# Designing a minibinder for a cyanobacterial L,D-transpeptidase domain

How can a small protein pair with exposed backbone while also suiting the mix of oily and charged side chains around it? That is the problem posed by this site on an L,D-TPase catalytic domain-containing protein from Cyanophyceae. All structures and binding outcomes here come from computation rather than experiment.

Target sequence: MNSPSSQLPVITPEKPLPDVITPGKQPPQTTPPENATFTIRLVVKRRKRKVVVYRGQEILATYPIAVGKPGWETPLGNFRVFNMEKDPIFKSFKTGKMIPPGPENPLGNRWIGIWTDGKTQLGFHGTNQEYLIGKAVSHGCIRMRNRDVMALYELVTIGTHVTVEP

The 76-residue starting binder, which is the first lead: QKLTEEQKEYLRKRFGKDVERFIEAVDKGYNNFIINVTEDPTEEQLKLWNKYNEMRLIFAEIAPGFRIIFMNRPNV

Backbone model:
């Protein structure tokens, strides 16, 4: 044996998650309102099935989206981007299927986390089914065409404010 | 970031085969692994989910550049 396994750090399940923002425990805003003129913020319009990107008062972009289906509505409220991932590996817990990054991946090529209950996340992601954009078909995530989520990914940062409205 | 051989041995002893995909992902330089959780898990799926959640917490400490992420909302 090369080394005792007891030297590996013992990590209790109660340790804080690396993502510190939850929907029920909003942190203090990191961007003062008086300096919002140049700040990127997102407005998700659930009924209209679109996300609008603002810089101050200017609309920089508008993208069509898919949203949560009845019974699984994308949560309303004010959130912040707390997680950003490129080229995710996908695994279905239901089927056990694992899909590497690429055109078959149902998350497409970007993940932008905006909501968490401390254990799970919802957010924006791409898709391998772009024909569903514009529909209420998810379990709460906000789906985008891959080109659009790549563009959005370049516009946002950790801490970007996101409002989800009806 | 890289796992040491000691860390790999510990993870394998604790989690068995279920941890191998995550070790491989870290070794290959991936930054994340996103797992779609669904409503109404079977008892077997719930046990596996609890195991994966323990892995998520441990990897957050020993390999912080790699994230195991559960997506979607649990059944409410």

## 1. I35Q

Q: Ile35, in the binder's first strand, rests against target Lys91 and Phe93. What does glutamine do here?

A: Predicted affinity falls sharply, and no reliable binding arrangement emerges. A polar amide probably suits the aromatic ring and lysine's hydrocarbon stem poorly. Ile35 stays.

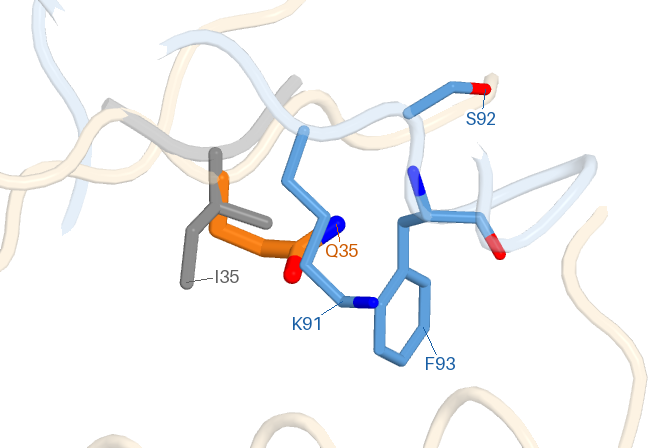
I35Q, overlaid on the earlier pose, with the old side chain gray, the new one orange and target Lys91, Ser92 and Phe93 blue. Dashes in these pictures mark polar contacts in a single prediction; a bond that most other predictions lack is treated as absent in the text.

## 2. N32S

Q: Binder Asn32, in the first strand, touches target Pro88 and hydrogen-bonds to Glu85 and the Lys86 backbone. How does serine compare?

A: Predicted affinity rises, making this variant the current lead. Ser32 keeps the Glu85 bond, gives up the other contacts and pairs its backbone with target Ile89. Its smaller side chain may let the strands settle together.

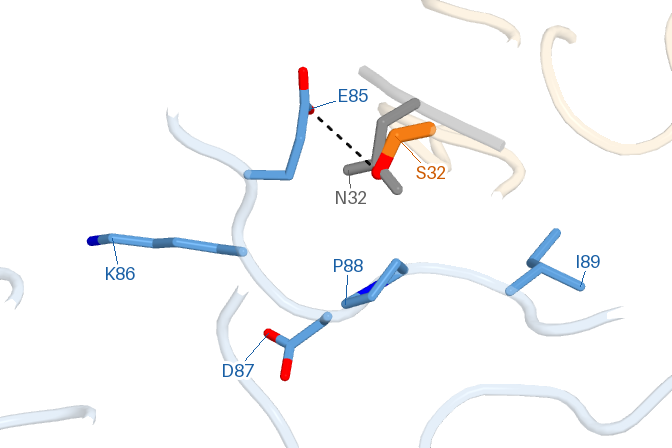
N32S beside target Glu85, Lys86, Pro88 and Ile89.

## 3. R21P+N36F

Q: Binder Arg21, in the second helix, touches target Met98. First-strand Asn36 meets target Phe90 and Ser92 and pairs with the Lys91 and Phe93 backbone. What follows when both change?

A: The pair is predicted to stabilize the complex and is carried forward. The binder shifts, Pro21 only grazes Met98, and Phe36 adds target His139 to asparagine's contacts. Either mutation could be responsible.

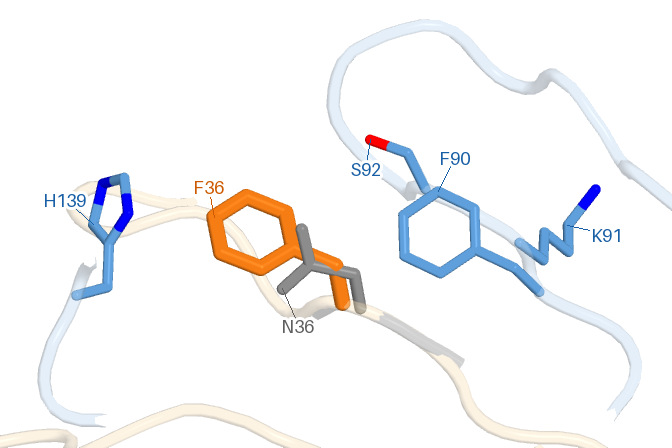
N36F among target Phe90, Lys91, Ser92 and His139.

## 4. E39L+F70I

Q: Binder loop residue Glu39 touches target Trp72 and hydrogen-bonds to His139. Second-strand Phe70 lies against target Lys119 and Thr120. How do aliphatic replacements fare?

A: Predicted affinity is much lower, so the current lead stands. Leu39 keeps its neighbours but loses the hydrogen bond, while Ile70 retains backbone pairing with target Gln121 but misses Lys119. Either loss may matter.

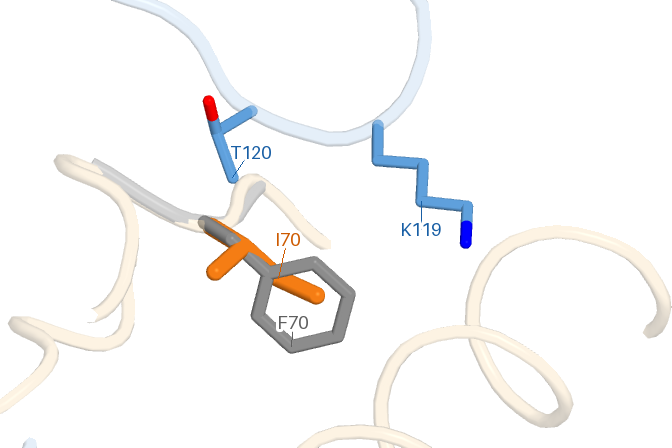
F70I next to target Lys119 and Thr120.

## 5. R56Y+I69N

Q: Binder Arg56, in the third helix, skims target Gly118 and Lys119. Second-strand Ile69 contacts target Glu85, Trp111 and Gln121. What do tyrosine and asparagine bring?

A: They are predicted to destabilize the complex greatly and are dropped. The binder cannot be placed with confidence. Losing nonpolar contact with Trp111 is a plausible cause, though Tyr56 may contribute.

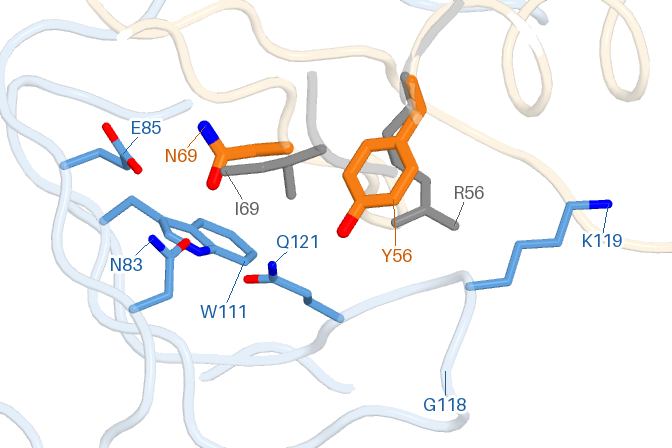
R56Y+I69N, overlaid on the earlier pose, near target Glu85, Trp111, Lys119 and Gln121.

## 6. M71W+N72H

Q: Binder Met71, in the second strand, nestles against target Leu107 and Trp111. The backbone of loop residue Asn72 bonds to target Thr120 and Gln121. What happens with rings at both positions?

A: Predicted affinity falls steeply, and neither is kept. Trp71 additionally reaches target His125 and Cys141, but the binder shifts and His72 lacks the Thr120 hydrogen bond. The added bulk may displace the strand.

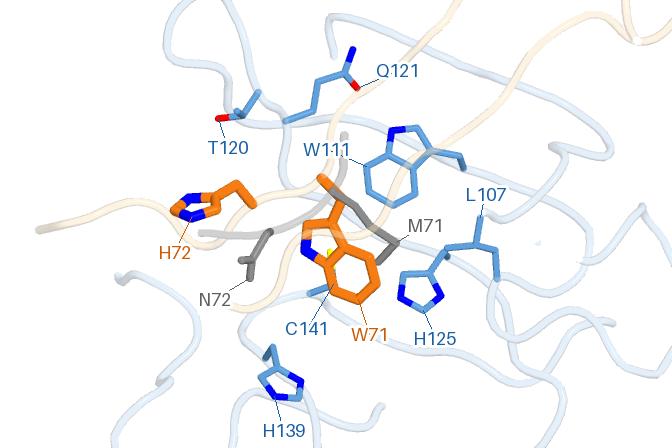
M71W+N72H with target Leu107, Trp111, Thr120, His125 and Cys141.

## 7. N72Y

Q: What if only binder Asn72, with its backbone bonds to target Thr120 and Gln121, changes to tyrosine?

A: Predicted affinity is lower, so Asn72 remains. The binder moves, and Tyr72 touches target Leu8 and Thr120. Gln121 pairing survives but the Thr120 bond does not, suggesting that a ring disturbs the loop's geometry.

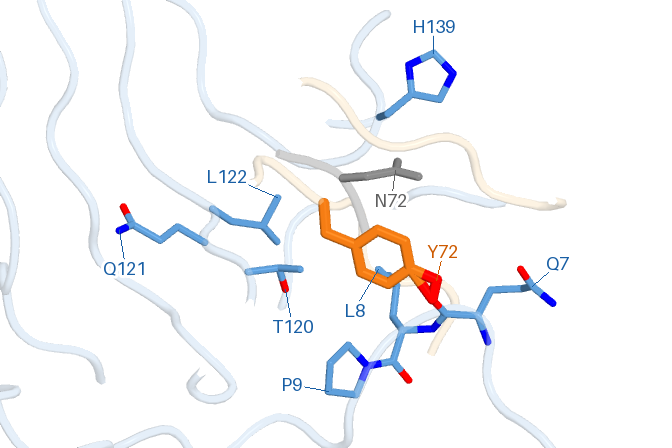
N72Y near target Leu8, Thr120 and Gln121.

## 8. F36S

Q: Binder Phe36 contacts target Phe90, Ser92 and His139. What is the effect of shrinking it to serine?

A: Predicted affinity is essentially unchanged, and the current lead keeps Phe36. Ser36 still touches Phe90 and bonds to the target backbone at Lys91 and Phe93. The ring seems dispensable, so it may not explain the gain from R21P+N36F.

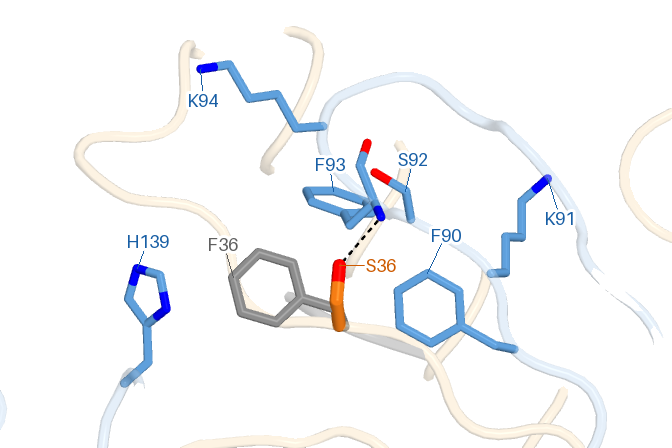
F36S beside target Phe90, Lys91, Phe93 and His139.

## 9. S32Y+N53D

Q: Binder Ser32 bonds to target Glu85 and Ile89, while third-helix Asn53 touches target Lys119. How does this pair of mutations perform?

A: Predicted affinity is far lower, with no dependable pose, and the variant is set aside. Tyrosine may crowd the strand pairing. Aspartate could in principle attract Lys119, but its own effect is unknown.

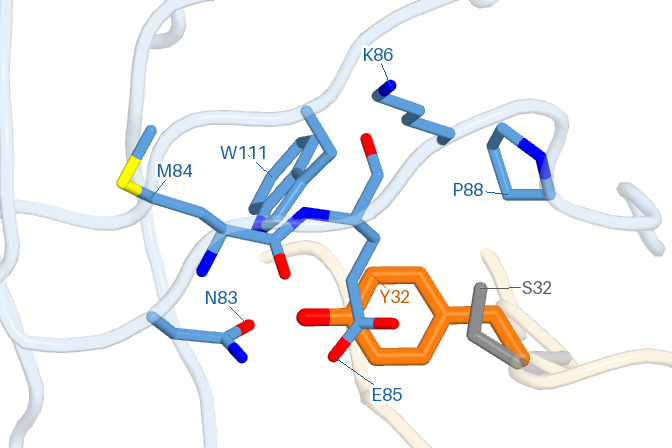
S32Y, overlaid on the earlier pose, near target Glu85, Lys86 and Pro88.

## 10. I35L

Q: In the current lead, binder Ile35 leans on target Phe93. What does its isomer leucine do?

A: Predicted affinity falls, and isoleucine is retained. Leu35 touches target Lys91 as well as Phe93, but binder Val37 loses its Phe93 contact. Shape appears to matter alongside hydrophobicity, perhaps because beta-branched residues favor strands.

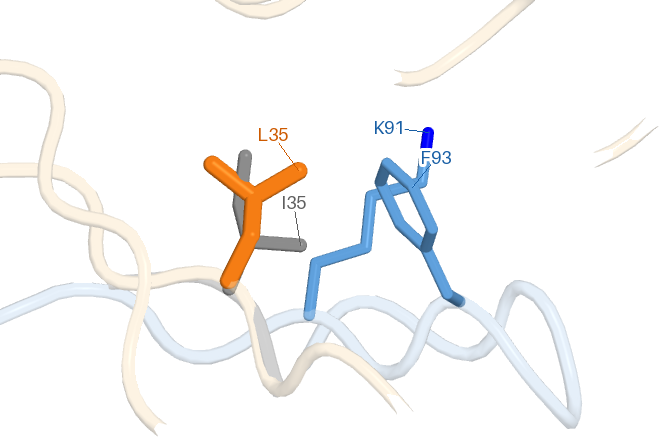
I35L against target Lys91 and Phe93.

## 11. S32D+F33Y

Q: Binder Ser32 bonds to target Glu85 and Ile89, and its strand neighbour Phe33 covers target Ile89, Lys91 and Met98. What comes of adding a charge and a hydroxyl?

A: The variant is predicted to destabilize the complex severely and is discarded. The binder shifts, with Tyr33 keeping the same partners. Asp32 loses its bonds and sits near the negative Glu85, making repulsion a likely contributor.

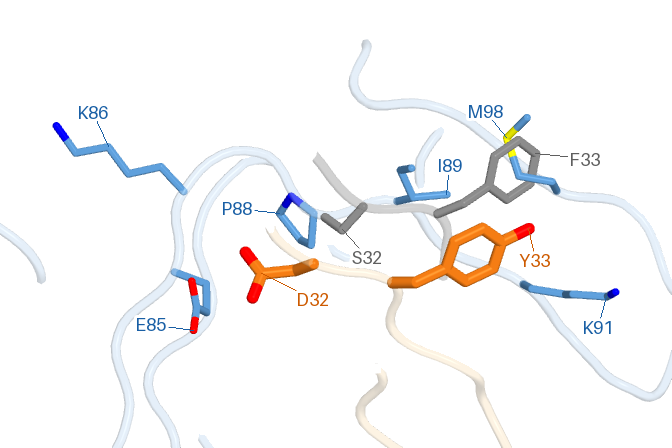
S32D+F33Y with target Glu85, Ile89, Lys91 and Met98.

## 12. I34Y+N72T

Q: Binder Ile34, in the first strand, fits against target Pro88, Leu107 and Trp111 and pairs with Ile89 and Lys91. Binder Asn72 bonds to target Thr120 and Gln121. How do their replacements compare?

A: Predicted affinity falls a long way, leaving the current lead in place. No trustworthy pose is available to explain it. Tyrosine may be too large for isoleucine's niche, but Thr72 could also be costly.

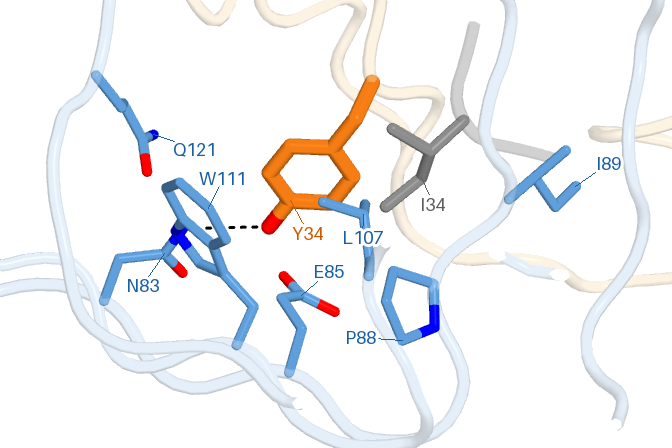
I34Y among target Pro88, Ile89, Leu107 and Trp111.

## 13. F36H+V37L

Q: Binder Phe36 meets target Phe90, Ser92 and His139, and the adjoining loop residue Val37 touches target Phe93. What do histidine and leucine do?

A: Predicted affinity holds about level, and the variant is not adopted. His36 keeps Phe90 contact and backbone pairing, while Leu37 still reaches Phe93. The lost Ser92 and His139 contacts again seem to matter little.

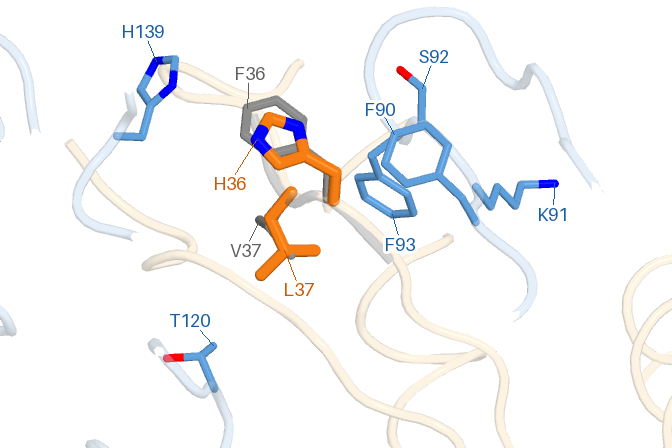
F36H+V37L near target Phe90, Ser92, Phe93 and His139.

## 14. F33V+T38P

Q: Binder Phe33 spans target Ile89, Lys91 and Met98, while loop residue Thr38 scarcely reaches target Phe93 and Lys94. What results from valine and proline?

A: Predicted affinity is higher, and this becomes the current lead. Val33 keeps Ile89 and Met98, binder Phe22 and Ile35 pick up Lys91, and Pro38 rests on Phe93. Valine's strand preference or a stiffer loop could explain the gain.

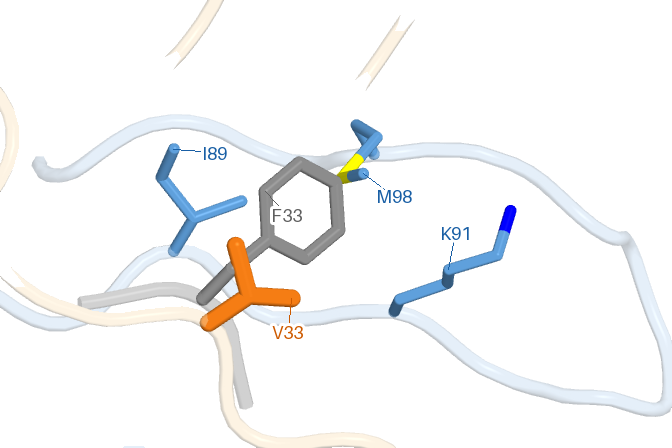
F33V beside target Ile89, Lys91 and Met98.

## 15. S32H

Q: Binder Ser32 hydrogen-bonds to target Glu85 and pairs with Ile89. How does histidine, also polar, fare?

A: Predicted affinity falls heavily, so serine stays. His32 touches target Glu85 and Pro88 but makes neither bond. The position probably needs small size as well as hydrogen bonding.

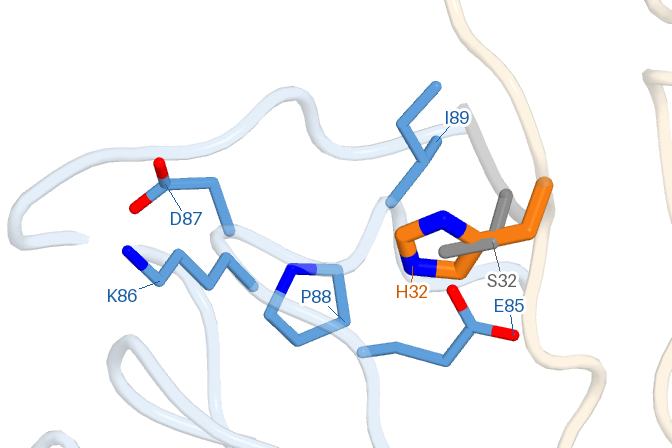
S32H near target Glu85, Pro88 and Ile89.

## 16. F70Y

Q: Binder Phe70 now lies on target Thr120 and pairs with the Gln121 backbone. What does a ring hydroxyl do?

A: It is predicted to destabilize the complex and is not kept. Tyr70 makes the same contacts, although binder Gln45 loses touch with target Phe93. The local contacts do not explain the result.

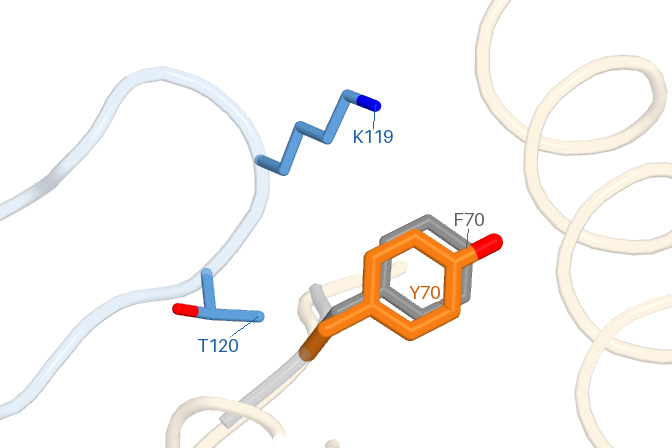
F70Y alongside target Lys119 and Thr120.

## What this target wants from a binder

The best design carries R21P+N32S+F33V+N36F+T38P. Its predicted affinity is far higher than the starting binder's, and its interface is modelled with confidence.

Final sequence: QKLTEEQKEYLRKRFGKDVEPFIEAVDKGYNSVIIFVPEDPTEEQLKLWNKYNEMRLIFAEIAPGFRIIFMNRPNV

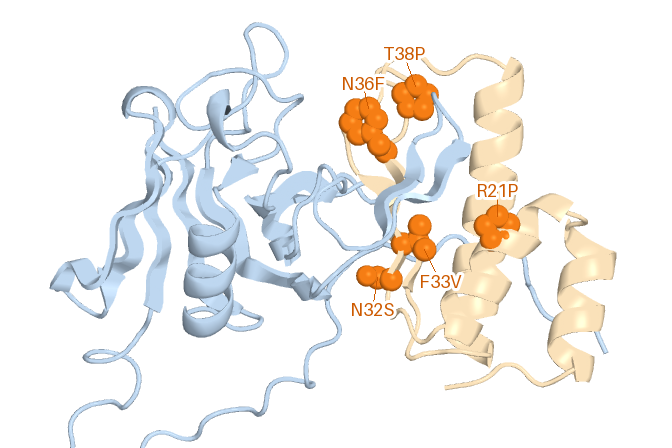
The final complex, with the target pale blue, the binder pale orange and side chains that differ from the start as orange spheres.

The predictions favor backbone pairing, with binder positions 32, 34 and 36 joining target Ile89, Lys91 and Phe93, and positions 70 and 72 joining target Gln121. The clearest side-chain preferences are small, neutral serine at 32 beside target Glu85, isoleucine at 35 against target Phe93, phenylalanine over tyrosine at 70, and asparagine over tyrosine at 72. Position 36 tolerates quite different side chains.

Paired mutations give less certain support for aliphatic residues at binder positions 34, 69 and 71 near target Trp111, and for Val33 together with Pro38. The predictions argue against bulk or negative charge at 32, a polar amide at 35 and rings at 72. Added contacts appear to be a poor trade when they cost backbone hydrogen bonds.